# Shaping an antibody interface with Survivin

The starting design is an antibody Fv that sits across a mostly acidic stretch of decapod Survivin and reaches a lysine-rich helix. All structures and binding effects described here come from computation, not experiment.

Target: MTDKNIFEMSAYEKRLKSFKKWPFSSDTGMSKEKMAAAGFYFTGSKKEPDLAKCFVCLKELDGWEEDDDPWDEHKKHAPYCQFIQLNKSEDTMTFQDMYDLEMHRQCNMITKILKKKLEEFKKQAEATREVLQSLV

Starting design: VH: EVQLLESGGGLVQPGGSLRLSCAASGFDLERQDMNWVRQAPGKGLEWVSSIDNSGYDTYYADSLKGRFTISRDNSKNTLYLQMNSLRAEDTAVYYCAREGLKGLLIWGQGTLVTVSS VL: QSVLTQPPSASGTPGQRVTISCTGTSSNIGDGSDVSWYQQLPGTAPKLLIYGNNYRPSGVPNRFSGSKSGTSASLAISGLRSEDFADYYCGTKDFSLNRWVFGGGTRLEIK

In silico complex, binder last:
């Protein structure tokens, strides 16, 4: 359901604008500008007010503190992230860099969908096994 | 208020199976990294398994040898641990815990699993 | 055998300061991974005491403090009280293996 929104989040400006209710002020290390530059967009709510998600690797993180560095935390928790591995500011990215990131984003989204479907199949298989065992 | 409540523990014989549940309230479980941690009587904490929120990836302690499966049911906001081929050394209190950036921030009260003939 | 090493016990008298160490390796504490500390009162579940090396959750008094240096972390408890009798565990996430590891625990006695 959020797939169209995450594609729009490939643009820094769109990620920045997503932080409408961000709990950290712009004069801290956790500014919305630094969050967006680190590849995050806001996905929080009243229940989870500091939840943020990377547009490439899809890692969602919360529990931020004012003196955190969003880039360093992203690298620590998701070192496999292709946005982190590219390690370029967005204003210096070539077209090839942007194309490669989009391909990785799509692969990551497809992988997530496949793993979710496999988990659903495993649940169905276990439920069927339990029924068959009860018939013996 | 944010809470985790485990259930489903009990007495089971070796080789048996048991499914533990962890009901979450006050937050959306599917958006959090969730963990199972166990503690054998008189012993320390031992990490068991985790499920992450980005790719639906699951991880398990090597000692489990593929006998346990972590899963979740988002419609019930509930985490599960399916335990198969249980052994005496699996006897422990099992806790679920919500992971944040900097630690296991919220713990449940635990449910006791006893594996004995 | 725990990957993180803690002394099995510690003791102090009311009002004193005690430190509990947690020694890891370059692949966990030494790689910049955060250390958290958990208090387990007798007969209860663990609860978060310190996260992110030195942050206290709401409700934890400031006489509890944490620190990290190199491959080691420390929990300091000042102004010891009889209710501090508990087991204390350090924990960290090993990001190379995507696993949590815990210390063996330290039983704190108040004399």
């Amino acid at each position: 359901m959020t797939d169209k929104n995450i594609f729009e989040m490939s643009a820094y400006e769109k990620r920045l604008k997503s932080f409408k209710k961000w709990p950290f002020s712009s004069d801290t290390g956790m500014s919305k500008e630094k969050m967006a530059a680190a590849g995050f967009y806001f996905t929080g709510s009243k229940k989870e007010p500091d939840l943020a998600k990377c547009f490439v690797c899809l890692k969602e993180l919360d529990g931020w503190e004012e003196d955190d560095d969003p880039w360093d935390e992203h690298k620590k928790h998701a070192p496999y992230c292709q946005f982190i591995q590219l390690n370029k500011s967005e204003d210096t990215m070539t077209f090839q860099d942007m194309y490669d990131l989009e391909m990785h984003r799509q692969c990551n989204m497809i992988t997530k969908i496949l793993k979710k479907k496999l988990e659903e199949f495993k649940k169905q298989a276990e439920a069927t096994r339990e029924v068959l065992q009860s018939l013996v | 208020e944010v809470q985790l409540l485990e259930s489903g523990g009990g007495l089971v014989q070796p080789g048996g199976s048991l499914r533990l549940s962890c009901a979450a309230s006050g937050f959306d479980l599917e958006r959090q990294d969730m963990n199972w941690v166990r503690q054998a009587p008189g012993k320390g904490l031992e990490w068991v398994s985790s499920i992450d929120n980005s790719g639906y990836d699951t991880y398990y302690a090597d000692s489990l040898k593929g006998r346990f499966t972590i899963s979740r049911d988002n419609s019930k906001n509930t985490l599960y641990l399916q335990m198969n081929s249980l052994r005496a050394e699996d006897t422990a209190v099992y806790y679920c815990a919500r992971e944040g950036l900097k630690g296991l921030l919220i713990w449940g009260q635990g449910t006791l699993v006893t594996v004995s003939s | 055998q725990s990957v993180l090493t803690q002394p099995p016990s510690a003791s102090g008298t009311p009002g004193q300061r005690v430190t509990i160490s947690c020694t890891g390796t370059s692949s966990n504490i030494g790689d910049g991974s955060d250390v958290s500390w958990y208090q387990q009162l007798p007969g209860t579940a663990p609860k978060l005491l310190i996260y992110g090396n030195n942050y206290r959750p709401s409700g934890v008094p400031n006489r509890f403090s944490g620190s990290k240096s190199g491959t080691s972390a420390s929990l300091a408890i000042s102004g010891l009280r009889s209710e501090d009798f508990a087991d204390y565990y350090c924990g960290t996430k090993d990001f190379s293996l995507n696993r949590w590891v815990f210390g063996g625990g330290t039983r704190l006695e108040i004399k």

Numbering is sequential along each chain. H: and L: mark the binder's heavy and light chains, and target residues have no prefix.

CDR-H1 meets E48, K59 and E60, while CDR-H2 extends to K112, K115 and K116. In CDR-H3, H:L101 lies against L61, W64 and H77, and the light chain covers E65, D67 and K76. Each design is built on and compared with the best so far, called the baseline.

## The acidic stretch and its flanks

The first design combines H:Q32Y and H:S54A. The glutamine hydrogen-bonds to E48 and D62, and the serine rests against L58 and K59. The pair is predicted to be advantageous and becomes the baseline. H:Y32 keeps the E48 bond and lays its ring against E48, L51 and D62, probably burying more surface, while H:A54 stays against K59.

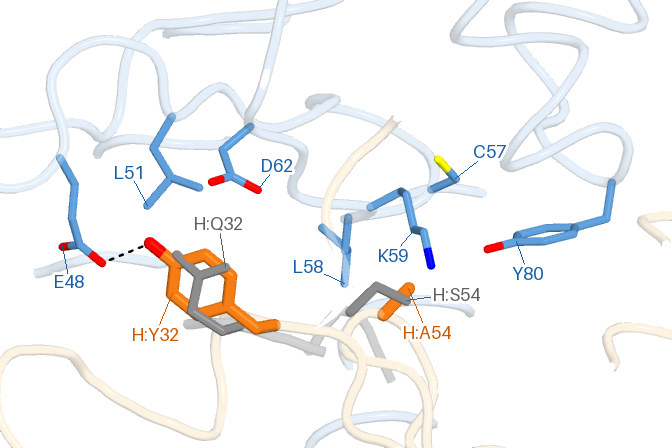
H:S54A and H:Q32Y near E48, L51, K59 and D62, with old side chains gray, new ones orange and target residues blue. The close-ups each come from a single predicted structure, whose polar contacts are dashed; the discussion ignores those that don't recur across predictions.

Next, H:G100S replaces a glycine that grazes D62, and L:Y55K replaces a tyrosine that touches E65 and hydrogen-bonds to D67. This design is predicted to bind more tightly, and both mutations are kept. The serine settles against D62 and the lysine forms a salt bridge with D67, so closer fit and charge matching may both help.

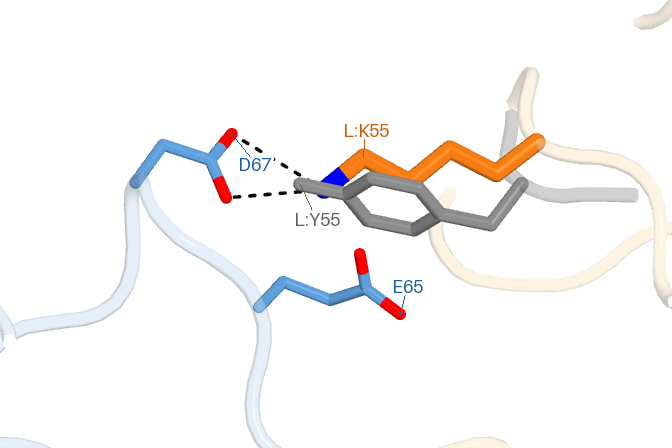
L:Y55K beside E65 and D67.

H:K102N changes a lysine that touches G63 and pairs with E65, while L:F95D changes a ring lying against K76 and H77. The model makes this design far less likely to bind, so the baseline stands. The E65 salt bridge and the ring's H77 contact disappear. A short carboxylate is probably a poor substitute for the ring, although neither mutation is tested alone.

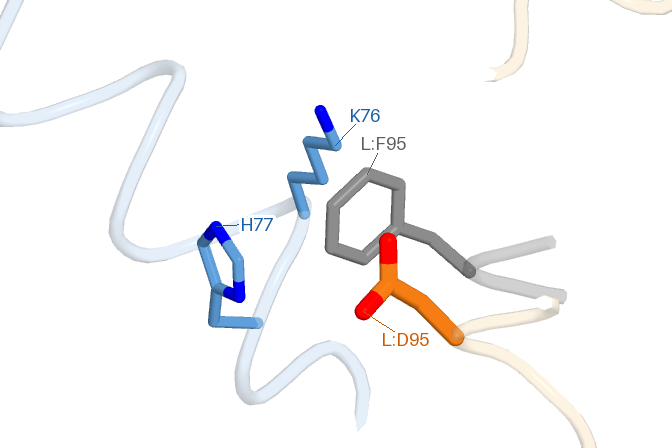
L:F95D beside K76 and H77.

H:D57M replaces the salt-bridge partner of K115, and H:R98S shortens an arginine that now only skims D62. The result is inferior by the score and is set aside. Neither new residue holds a lasting contact, and the lost K115 pairing is a plausible cost.

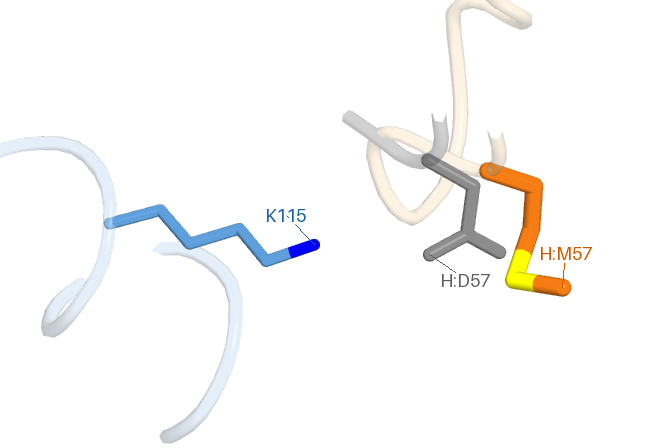
H:D57M beside K115.

## The K59–E60 strand and the neighboring helix

H:R31N, H:D52F and H:N53Q come together. The arginine bonds to T43, touches L51 and pairs with E60; the aspartate brushes K59 and Y80; the asparagine bonds to the E60 backbone and, through its own backbone, to K112. The combination is predicted to be severely damaging and is dropped. H:N31 bonds to E60, H:F52 meets Y80, and H:Q53 switches to the L58 backbone. H:A54 also loses K59 and K112, suggesting that the larger side chains displace CDR-H2.

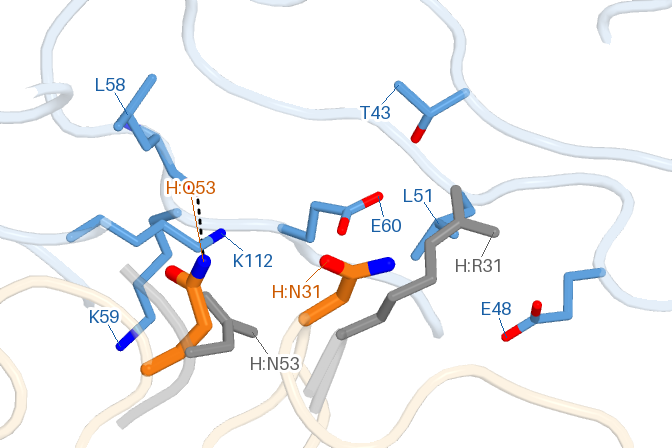
H:R31N and H:N53Q near T43, L58, E60 and K112.

H:R31S revisits that arginine, alongside H:G55L, at a glycine whose backbone bonds to K115, and L:F95H, at the ring against K76 and H77. This design is expected to be a stronger binder and becomes the baseline. H:S31 hydrogen-bonds to E60, H:L55 adds contact with N108, and L:H95 preserves the ring's contacts. H:D52 also gains a salt bridge with K59. These gains may outweigh the arginine's lost interactions.

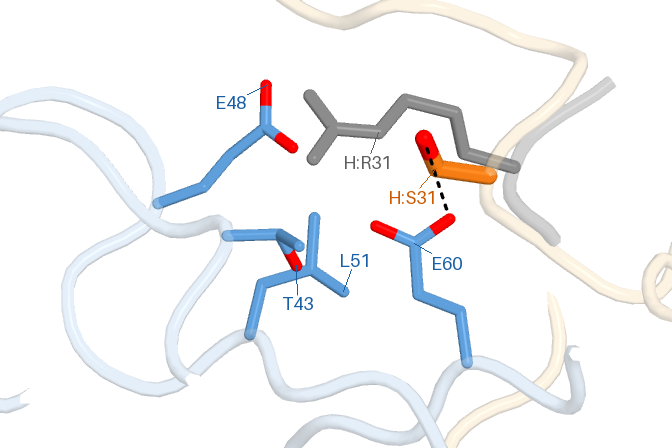
H:R31S near T43, L51 and E60.

H:G26E, H:Y56W and H:K102M alter a glycine at the fringe of K47 and E48, a tyrosine lying along K112, K115 and K116, and the lysine paired with E65. Predicted binding is about the same, so the baseline stays. H:E26 pairs with K47, tryptophan covers the same lysines, and methionine keeps only G63. Gained and lost salt bridges may cancel.

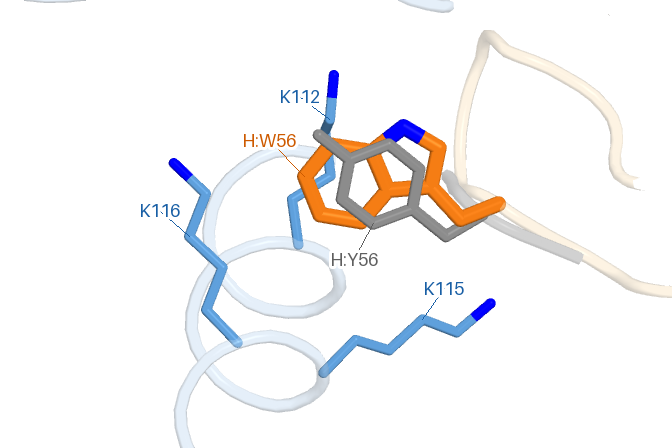
H:Y56W beside K112, K115 and K116.

H:D52S removes a carboxylate paired with K59, and H:S100N enlarges a residue resting on D62. The pair is predicted to be tolerated, without a gain to carry forward. Asparagine retains D62, while serine only brushes K59 and Y80. H:D33 still pairs with K59, which may make a second acid dispensable.

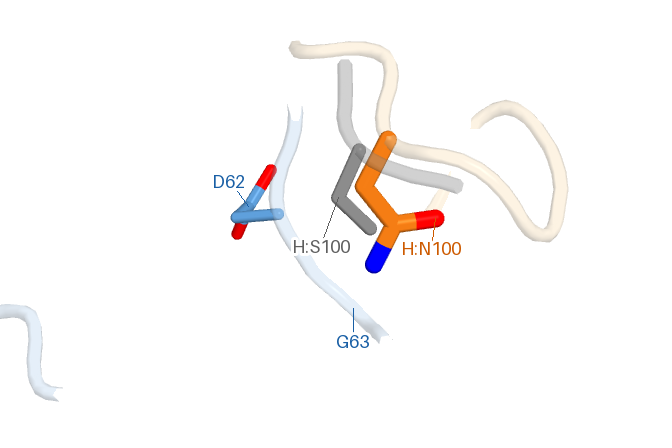
H:S100N beside D62 and G63.

H:F27K replaces a ring in marginal contact with E48, and H:L55R replaces the leucine against N108. By the score the design is level with the baseline, which is retained. H:K27 touches E48, and H:R55 bonds to N108 and reaches T111. The H:D52–K59 and H:R98–D62 salt bridges lapse, perhaps offsetting those additions.

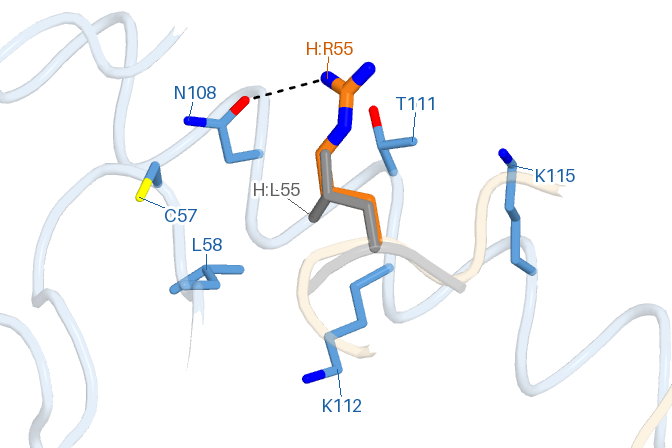
H:L55R near N108, T111 and K115.

H:Y56W returns at the tyrosine along the helix lysines, now with H:G26V at the glycine near K47 and E48. Expected affinity hardly moves, and neither is adopted. Valine only grazes K47, and the larger ring finds no new partner, so its extra area seems to go unused.

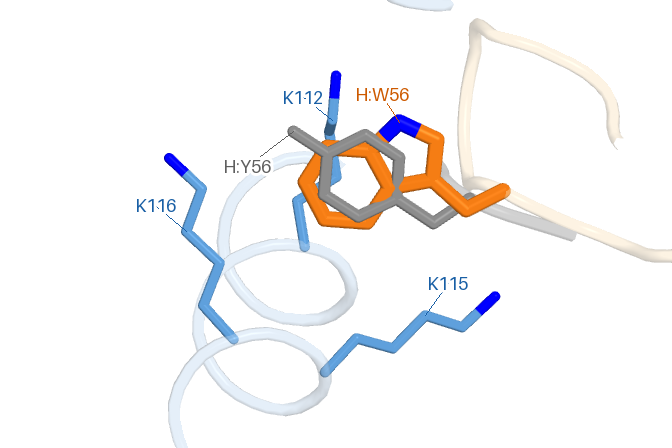
H:Y56W with helix residues K112, K115 and K116.

## The E48 edge and the patch around W64

H:G26P and H:F27L change the glycine skirting K47 and E48 and the phenylalanine skirting E48. They are predicted to be tolerated, leaving the baseline unchanged. Contacts stay faint, consistent with peripheral positions that contribute little.

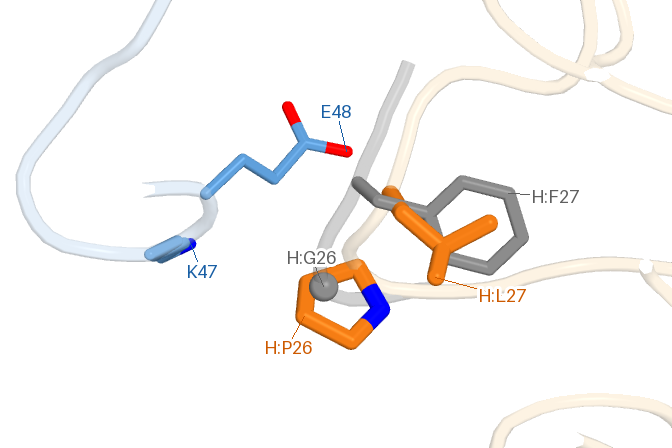
H:G26P and H:F27L near K47 and E48.

H:Y32R replaces the ring against E48, L51 and D62, H:Y56G removes the ring along the helix, and L:H95F restores phenylalanine against K76 and H77. The design is about as likely to bind, by the model, and is not kept. H:R32 forms salt bridges with E48 and D62, possibly compensating for lost helix contact. Either ring at L:95 touches the same residues.

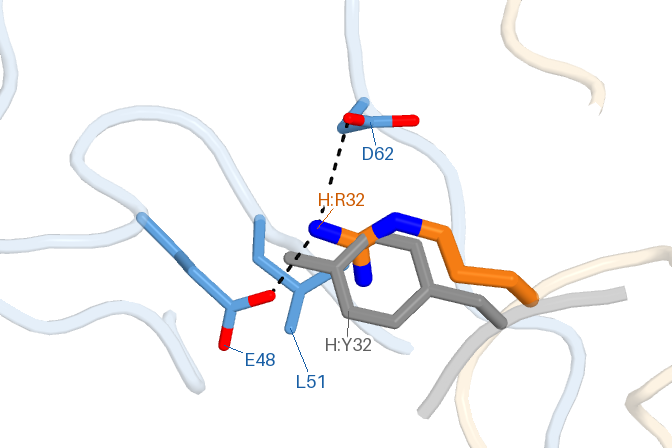
H:Y32R among E48, L51 and D62.

H:D52E and L:K55N alter partners of K59 and D67, while H:L101M replaces the leucine against L61 through W64 and H77. Predicted affinity is similar, and the baseline holds. Glutamate keeps the K59 bridge, and asparagine trades D67 for contact with E65. Methionine retains L61, W64, H77 and the backbone bond to D62, suggesting that this patch accepts another nonpolar shape.

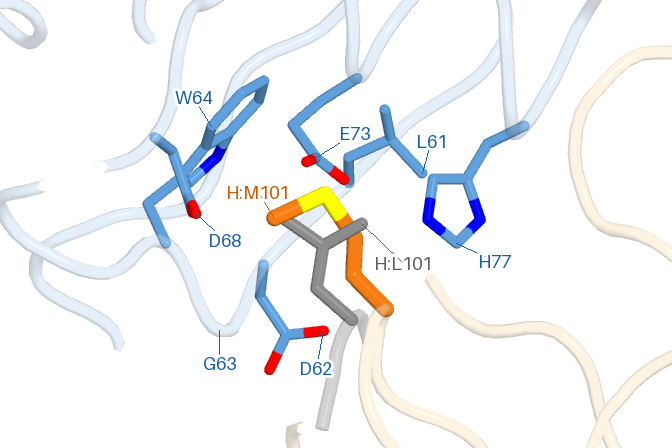
H:L101M among L61, D62, W64, E73 and H77.

## The lysines facing the heavy chain

H:G26H and H:F27I vary the loose contacts with K47 and E48, while H:Y56L replaces the tyrosine along the helix. The score is essentially unchanged, as is the baseline. Histidine skims K47, isoleucine meets E48, and leucine covers K112 and K115 but not K116. An aromatic ring appears optional at H:56.

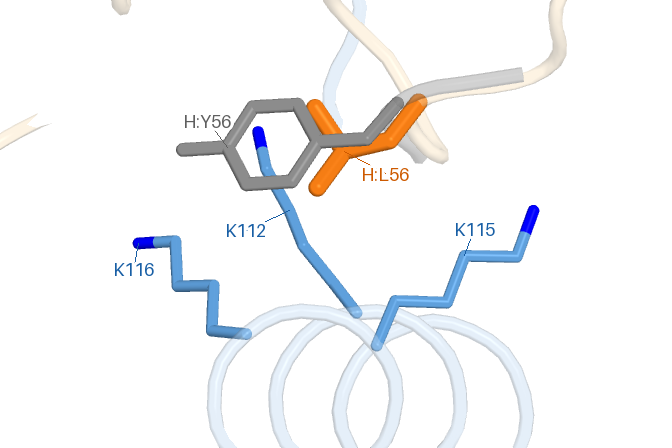
H:Y56L beside K112, K115 and K116.

H:D33L and H:D52W replace both aspartates paired with K59. This design is predicted to bind far more weakly and is discarded. Leucine scarcely reaches K59, tryptophan lies against K59 and Y80, and H:S31 and H:N53 lose hydrogen bonds to E60 and K112, respectively. Covering a lysine without a countercharge is probably costly, and bulk at H:52 may add strain.

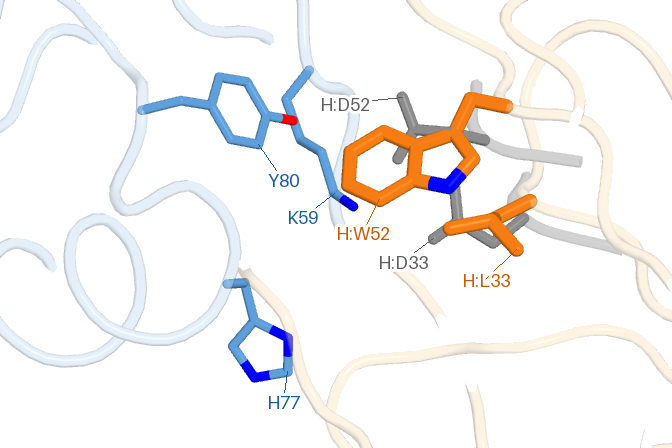
H:D52W and H:D33L near K59, H77 and Y80.

H:Y56E puts an acid where tyrosine lines the helix lysines, and H:K102S shortens the partner of G63 and E65. The predicted effect is neutral, so neither is retained. Glutamate only brushes K112 and K115, and serine has no persistent contact. Both original side chains seem dispensable, and nearby opposite charges do not guarantee a salt bridge.

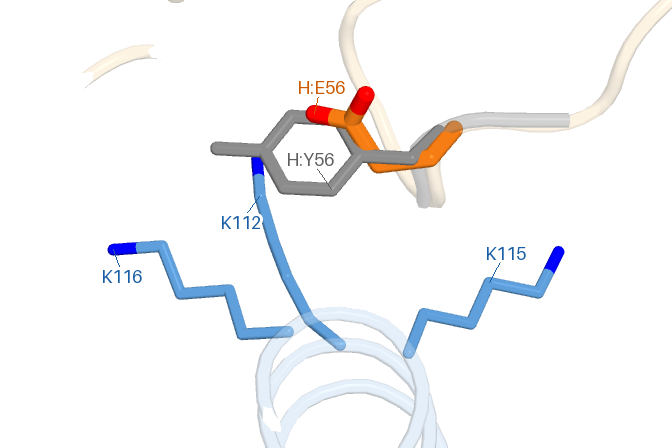
H:Y56E beside K112, K115 and K116.

## The D62–D67 loop

H:Y32S removes the ring against E48, L51 and D62, H:L101V shortens the leucine in the W64 patch, and L:K55M removes the charge facing D67. The design is expected to bind about as well, and the baseline remains. Serine loses touch with the target and methionine shifts to E65. Valine keeps L61, W64 and the D62 backbone bond and adds a backbone bond to H77, but the contacts do not fully explain why the losses cost so little.

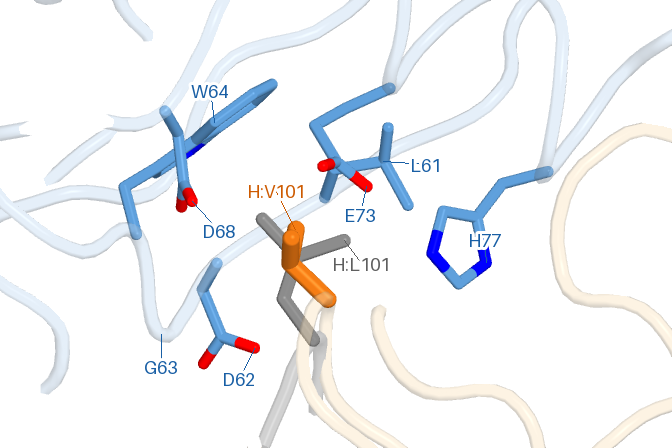
H:L101V among L61, D62, W64, E73 and H77.

## The whole interface

The best design carries H:R31S, H:Q32Y, H:S54A, H:G55L, H:G100S, L:Y55K and L:F95H. It is far superior to the starting design by the score, and its interface is predicted with confidence.

Final design: VH: EVQLLESGGGLVQPGGSLRLSCAASGFDLESYDMNWVRQAPGKGLEWVSSIDNALYDTYYADSLKGRFTISRDNSKNTLYLQMNSLRAEDTAVYYCARESLKGLLIWGQGTLVTVSS VL: QSVLTQPPSASGTPGQRVTISCTGTSSNIGDGSDVSWYQQLPGTAPKLLIYGNNKRPSGVPNRFSGSKSGTSASLAISGLRSEDFADYYCGTKDHSLNRWVFGGGTRLEIK

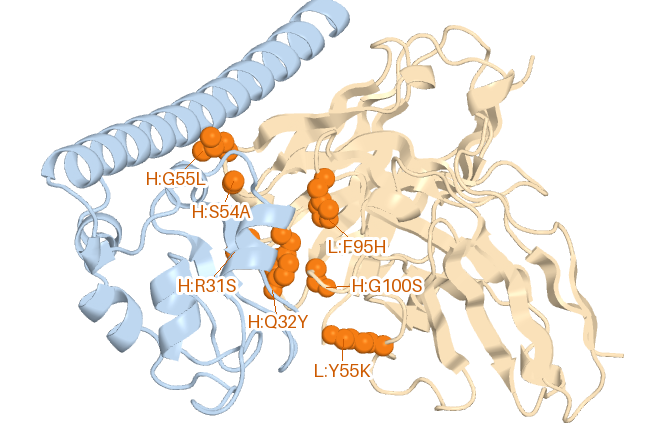
The final complex, with Survivin pale blue, the binder pale orange and side chains that differ from the start as orange spheres.

Because mutations come in groups, preferences at single positions are inferences. The predictions favor an acid facing K59, supplied by H:D33 with optional support from H:52, and probably another at H:57 facing K115. They favor a nonpolar side chain at H:101 against L61 and W64, with its backbone bonded to D62, and a ring at L:95 against K76 and H77. Tyrosine or arginine at H:32 suits E48 and D62, though neither is essential, and compact residues at H:53 and H:54 fit beside the strand.

Positions H:26, H:27, H:56 and L:55 accept varied chemistry. The changes to avoid, by the model, are stripping K59 of both acids, placing a large aromatic at H:52, removing H:D57 together with H:R98, and exchanging the L:95 ring for aspartate, at least alongside H:K102N.